Our starting design is a helical minibinder of 83 residues, and it sits against a putative steroid delta-isomerase from an unclassified Nitrospira. Its first helix supplies most of the interface, with help from the second and fourth. None of these binders has been made or tested, so every structure and binding effect is a prediction.

Here is the target: MTSENVPAVVARYFSAIGEMDPDAWAACFAEQGTSYEPGSPTPLQGHAALRQFLAGVLGAFEKITMTQDHVFLSGNRVAVKFTGRGTGKNGRAVVFEGIDVFEINQEGKIQTMWGYWNPAAMMAQLQG

And here is the starting binder: SKEEKLRKKGLKLIDAMAFLIQILVSGETAEKFRKRALERLKKSKPKDHVKEVKEVLEEMVKEGLIEEKDAKAILGITGVDSQ

Co-folded model of the target and the binder:
């Protein structure tokens, strides 16, 4: 549907990535919030781990833009199909897609996120 | 400050390389890299941090912990092979 259905914190989550701001991204989560990322063998829990993970991903990019293609809401759960478009620090263009699923707590923060995307496939595009 | 920018640049490079090692090799190897790189930065000046981080990667290749093809990809993706 439209952006008027997107919880503010979810919109901020994606804009923070586009701003290449791991601190702002981590702040979208509850202090003890958890992210399940396919690029991490263990759950990311707490702002320090979240910040470090995104900083690592962003380190390959000169710039990146995130688009929320489709948003689905059910109670306090949000599913977003996204497209990421970036330019690597090596000049290569990257386009990747995925789904992020969010559980929003009563304070309007992300309590839990489940990410469905392929880091190896993204990295293969950066390699050429 | 100039030194602050150089320290941040070194730390950002460690995060990027550790993430790539995690994907290409393993989480265990990524943590070894991160520890060694951080220790190296404590003993060097900020202007040398990027060089020191590259050297840690290269040392781990010589030790057989990281394959040369993976290190080459990591250097290319992070943009440090042009320096």
């Amino acid at each position: 549907m439209t952006s008027e259905n997107v919880p503010a914190v979810v919109a901020r989550y994606f804009s923070a990535i586009g701003e290449m701001d791991p601190d702002a991204w981590a702040a979208c989560f509850a202090e003890q919030g958890t992210s399940y990322e396919p690029g991490s063998p263990t759950p990311l829990q707490g702002h320090a781990a979240l910040r470090q993970f995104l900083a690592g991903v962003l380190g390959a990019f000169e710039k990146i833009t995130m688009t929320q293609d489709h948003v689905f809401l059910s109670g306090n759960r949000v599913a977003v199909k996204f497209t990421g478009r970036g330019t690597g620090k090596n000049g290569r263009a990257v386009v990747f897609e995925g789904i992020d699923v969010f559980e929003i707590n009563q304070e309007g923060k992300i309590q839990t996120m489940w990410g469905y995307w392929n880091p190896a496939a993204m990295m293969a595009q950066l390699q050429g | 400050s100039k030194e602050e920018k150089l320290r941040k640049k070194g730390l950002k490079l460690i995060d990027a390389m550790a993430f790539l090692i995690q994907i290409l090799v393993s989480g265990e190897t990524a943590e070894k890299f991160r520890k060694r790189a951080l220790e190296r930065l404590k003993k060097s000046k900020p202007k040398d941090h990027v060089k020191e981080v590259k050297e840690v990667l290269e040392e781990m290749v010589k030790e057989g912990l990281i394959e040369e093809k993976d290190a080459k990809a990591i250097l290319g993706i992070t943009g440090v092979d042009s320096q």

On binder helix 1, F19 lies against the target's F53, G56 and V57, while L20, I23 and L24 gather around the target's M123. From helix 2, R34 hydrogen-bonds to the target's Q52, and from helix 4, I77 meets its M123, L126 and Q127. Each step changes the best binder so far, which we call the template.

We begin with Q22K, E55K and S82A. The binder's Q22 hydrogen-bonds to the backbone of target G39 and rests on P41; the other two have no lasting contact. As long as these changes are included, the binder is predicted to fall far short of the template. It has no reliable pose, so we cannot trace the damage to any one change.

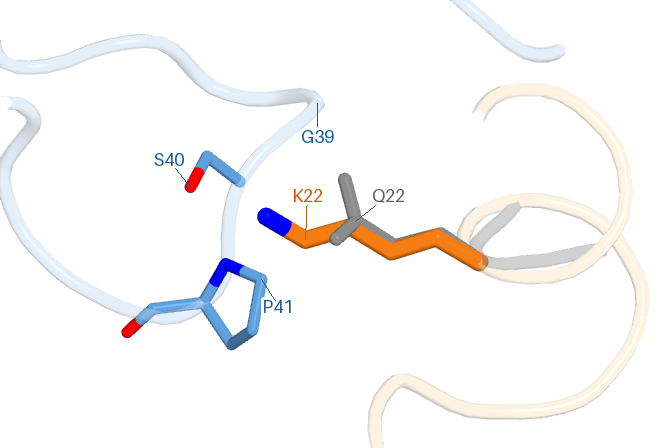
Q22K is overlaid on the template's pose near target G39, S40 and P41, with the old side chain gray, the new one orange and the target's residues blue. Each close-up shows one of several predicted models, with close polar atoms joined by dashes; only those that persist from model to model count as bonds in the text.

Next is G76Y alone, at a helix 4 glycine that just grazes the target's N90. This greatly weakens predicted binding, and the binder cannot be placed with confidence. A plausible reading is that the site has too little room for an aromatic ring.

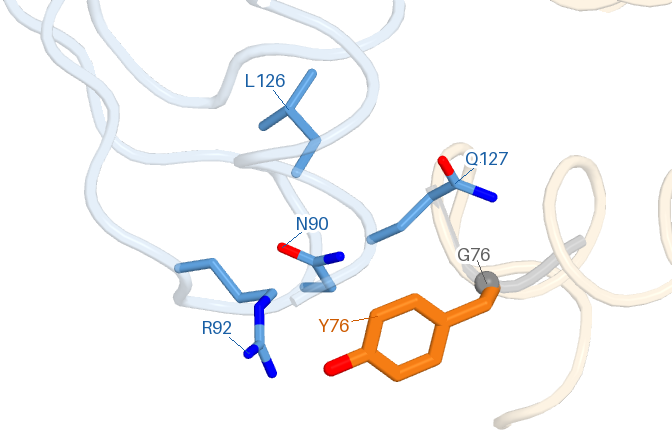
G76Y is overlaid on the template's pose near target N90, R92, L126 and Q127.

Now take F19S, R34Q and I77H, which alter the binder's contacts with the target's F53 patch, Q52 and the M123 helix, respectively. The computed effect on the binder's hold: far looser. No dependable pose emerges. Giving up hydrophobic surface probably costs a good deal, though the arginine goes at the same time.

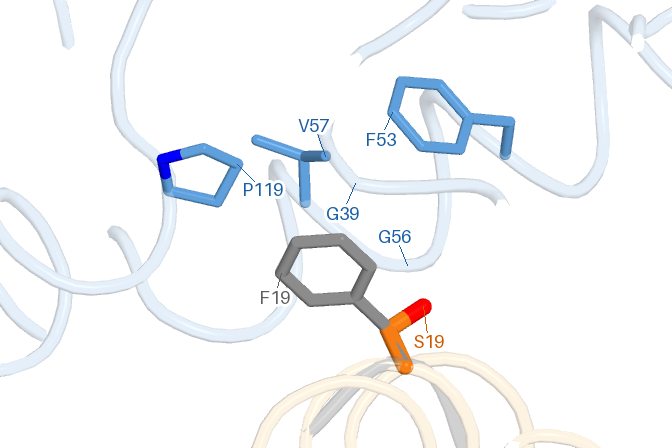
F19S is overlaid on the template's pose near target G39, F53, G56, V57 and P119.

Step four combines Q22L, R34Y and I77E, replacing the side chains that hydrogen-bond to target G39 and Q52 and the one lying on M123, L126 and Q127. Against the target, these make for a much worse binder in the prediction. Its placement is uncertain, but lost hydrogen bonds and a charge beside hydrophobic residues are both suspects.

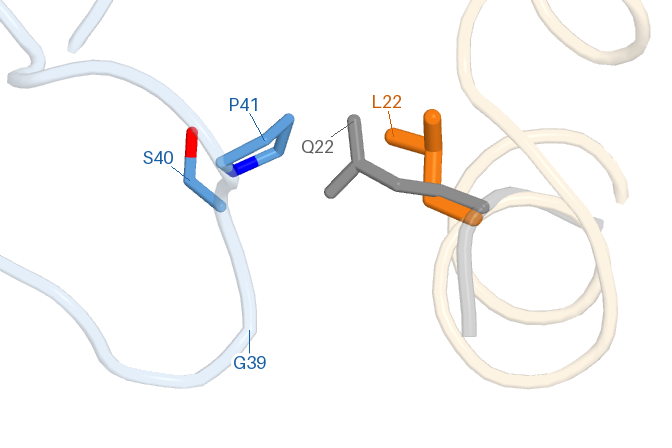
Q22L is overlaid on the template's pose near target G39, S40 and P41.

Then come L11E and L38K, on helices 1 and 2, where neither leucine keeps contact with the target. So, this variant versus the template: the variant is predicted to bind tighter. E11 still has no steady partner, and K38 only brushes the target's Q52, so the contacts do little to explain the gain. Both changes join the template.

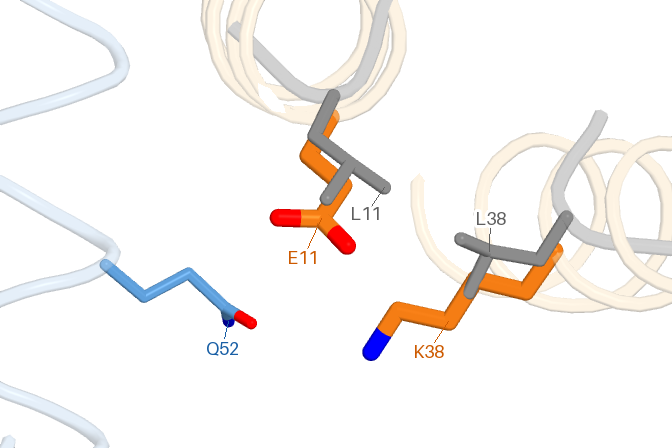
L38K and L11E are shown with target Q52.

Step six pairs D15E with L20F. The aspartate rests on target A55, and the leucine on M123. The pair seems to diminish modelled affinity, and we leave it behind. Both new side chains reach further: E15 adds target Q52, and F20 adds A60 and L126. However, the binder's I23 leaves target G39, and R34 loses its hydrogen bond to Q52. The larger residues may be gaining contacts at their neighbours' expense.

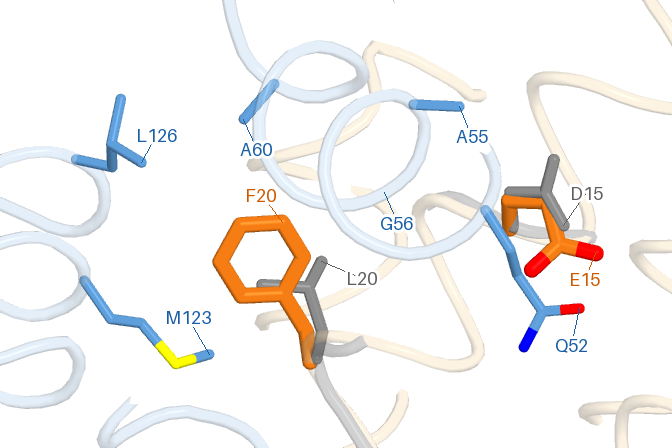
D15E and L20F are shown with target Q52, A55, G56, A60, M123 and L126.

We move to R34H, G76H and I77R. In this template, the arginine bonds to target Q52, the glycine skims N90, and the isoleucine meets A60, L126 and Q127. As long as it carries this trio, the binder is expected to underperform the template badly. There is no trustworthy pose to inspect, although a ring at position 76 and a charge at 77 both echo earlier losses.

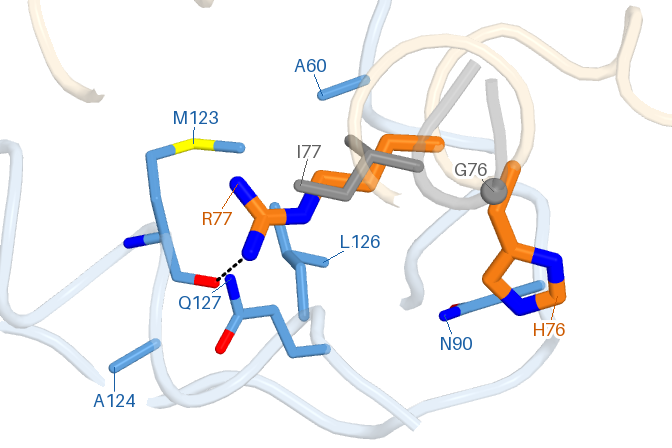
I77R and G76H are shown with target A60, N90, M123, A124, L126 and Q127.

What about two threonines, D15T and I77T? They replace the residue on target A55 and the one against A60, L126 and Q127. Together they sharply weaken predicted binding and leave the pose unresolved. Threonine branches like isoleucine but is smaller and more polar, so it may cover the patch by L126 poorly. It is also a modest helix former.

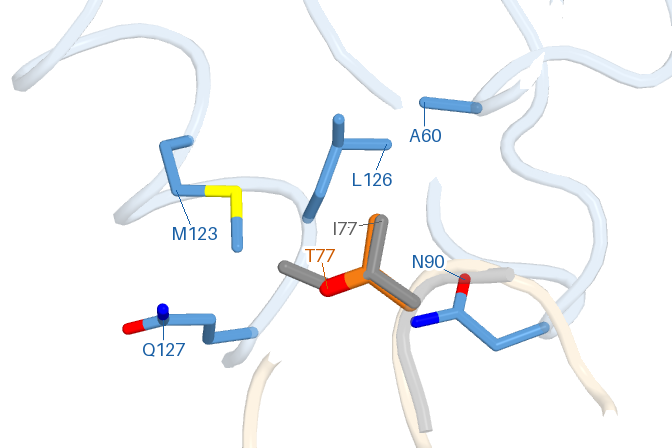
I77T is shown with target A60, N90, M123, L126 and Q127.

Step nine is L20I, exchanging the leucine on target M123 for its isomer. So, L20I versus the template: the variant binds tighter in the prediction, and we carry it forward. I20 still lies on M123, and the binder's F19 now reaches that methionine too. Moving the branch nearer the backbone may let these hydrophobic side chains fit together more closely.

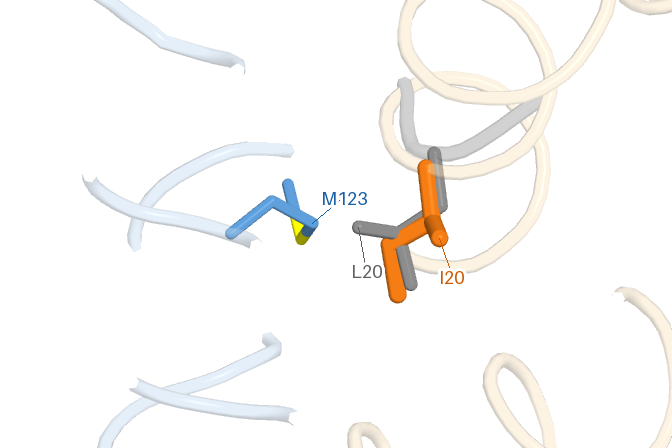
L20I is shown with target M123.

Now we try D15E, I20D and A73V, at residues touching target A55, M123 and Q127, respectively. This set seems to diminish computed affinity severely. All three keep their partners, and E15 adds Q52, but the binder's F19 loses M123 and R34 again loses its hydrogen bond. A carboxylate against methionine is probably costly, and E15 may be competing with R34 for Q52.

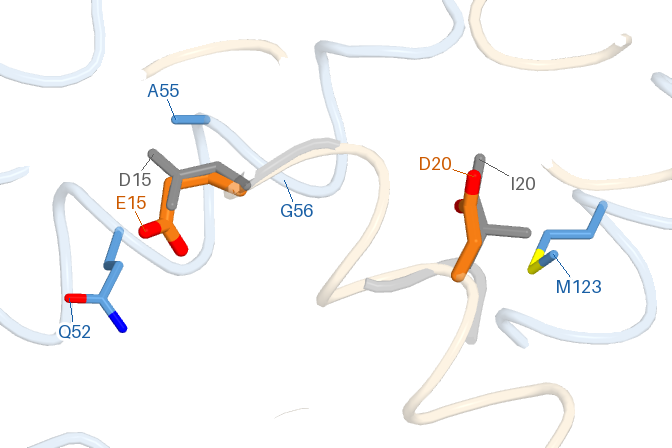
D15E and I20D are shown with target Q52, A55, G56 and M123.

The next changes are A16N, I23F and I77W. The alanine sits on target G59; I23 spans target G39, P119, A120 and M123; and I77 covers target A60, M123, L126 and Q127. The predicted effect on the binder's hold: much looser, without a convincing pose. All three side chains grow, so crowding is a reasonable guess.

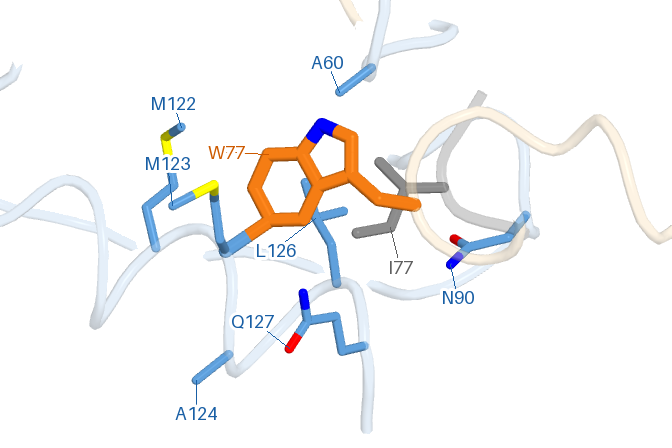
I77W is shown with target A60, N90, M122, M123, A124, L126 and Q127.

Step twelve brings D15V and R34Q, where the old residues lean on target A55 and hydrogen-bond to Q52. Against the target, the pair is expected to make for a far worse binder. We get no reliable placement. Glutamine may be too short to stand in for arginine, or valine may suit the helix poorly.

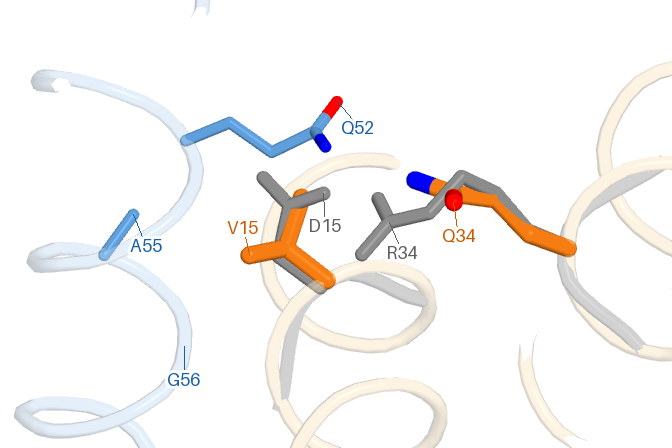
D15V and R34Q are overlaid on the template's pose near target Q52, A55 and G56.

Consider Q22H with A73D. The glutamine engages target G39 and P41, and the alanine touches Q127. As long as both changes are present, the binder is predicted to trail the template by a wide margin. With the pose in doubt, we can only suggest that the ring fits badly by the target's loop, or that the new charge is unwelcome.

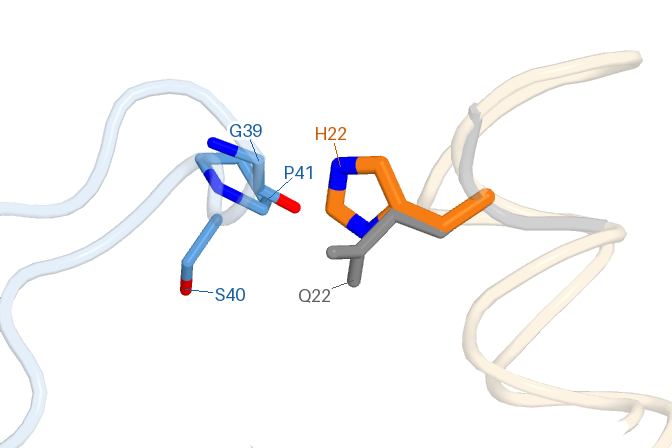
Q22H is overlaid on the template's pose near target G39, S40 and P41.

Then we have Q22T, E55K and G76N. Again Q22 bonds to target G39 and rests on P41, while E55 has no regular partner and G76 grazes target N90. This combination strengthens predicted binding, and it becomes the template. N76 forms a hydrogen bond to N90, T22 only skims G39 and P41, and K55 makes no lasting contact. The binder's A73 and I77 both let go of target Q127. The new bond may outweigh what is lost, but no variant isolates it.

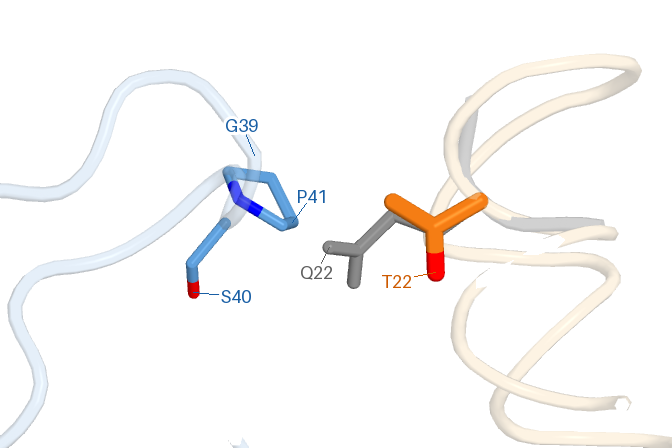
Q22T is shown with target G39, S40 and P41.

Step fifteen makes the changes D15S and I77F, at the residue on target A55 and the one now against A60, M123 and L126. The modelled effect on the binder's hold: far looser. S15 keeps A55, while F77 trades A60 for Q127. Elsewhere, the binder's F19 gains target G39 but loses M122, and L24 comes off M123. Perhaps the bulkier ring shifts how helix 1 sits.

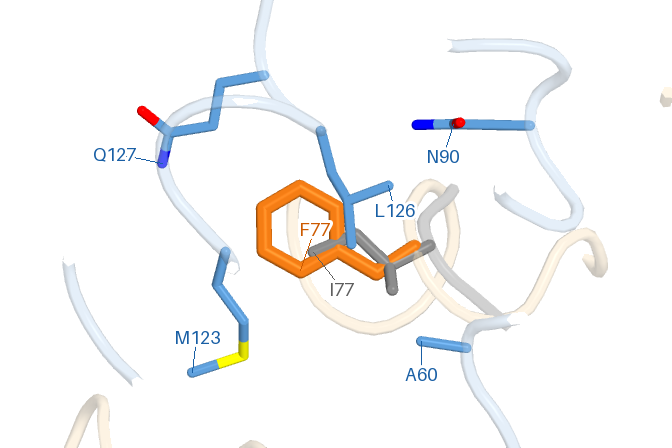
I77F is shown with target A60, N90, M123, L126 and Q127.

We turn to A16S, which adds a hydroxyl to the alanine lying on target G59. Against the target, this makes for a worse binder in the prediction, so the alanine stays. S16 still touches G59, and the binder's F19 picks up target G39. The hydroxyl may be partly buried without a partner, though the contacts alone do not settle it.

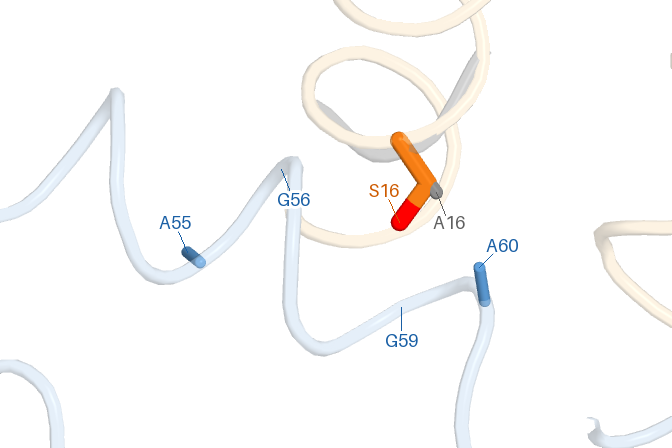
A16S is shown with target A55, G56, G59 and A60.

The best design overall is therefore the one from step fourteen. It carries L11E, L20I, Q22T, L38K, E55K and G76N, has a confidently modelled interface, and is predicted to bind far better than the start.

Here is its sequence: SKEEKLRKKGEKLIDAMAFIITILVSGETAEKFRKRAKERLKKSKPKDHVKEVKKVLEEMVKEGLIEEKDAKAILNITGVDSQ

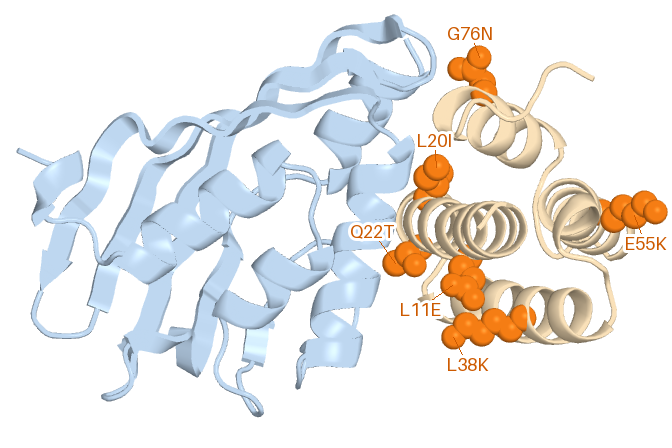
The whole final complex is shown with the target pale blue, the binder pale orange and the side chains that differ from the start as orange spheres.

So what does this target want? The predictions favor a closely fitted hydrophobic cluster around its M123, made from the binder's F19, I20, I23, L24 and I77. F19 also covers target F53, G56, V57 and M122, while I77 bridges to target A60 and L126. The cleanest evidence comes from single changes: isoleucine is preferred to leucine at binder position 20, and alanine to serine at 16, opposite target G59.

Around that cluster, the favored binder has D15 on target A55, R34 hydrogen-bonded to Q52, and N76 hydrogen-bonded to N90. Position 22 can give up its hydrogen bond, at least as threonine alongside K55 and N76. E11 and K38 help as a pair, for reasons the interface does not reveal.

The predictions argue against tyrosine at binder position 76. They also disfavor glutamate at 15, aspartate or phenylalanine at 20, charged, polar or aromatic residues at 77, and the replacements tried for F19, I23 and R34. Those warnings are less certain, because each of those changes comes in company with others.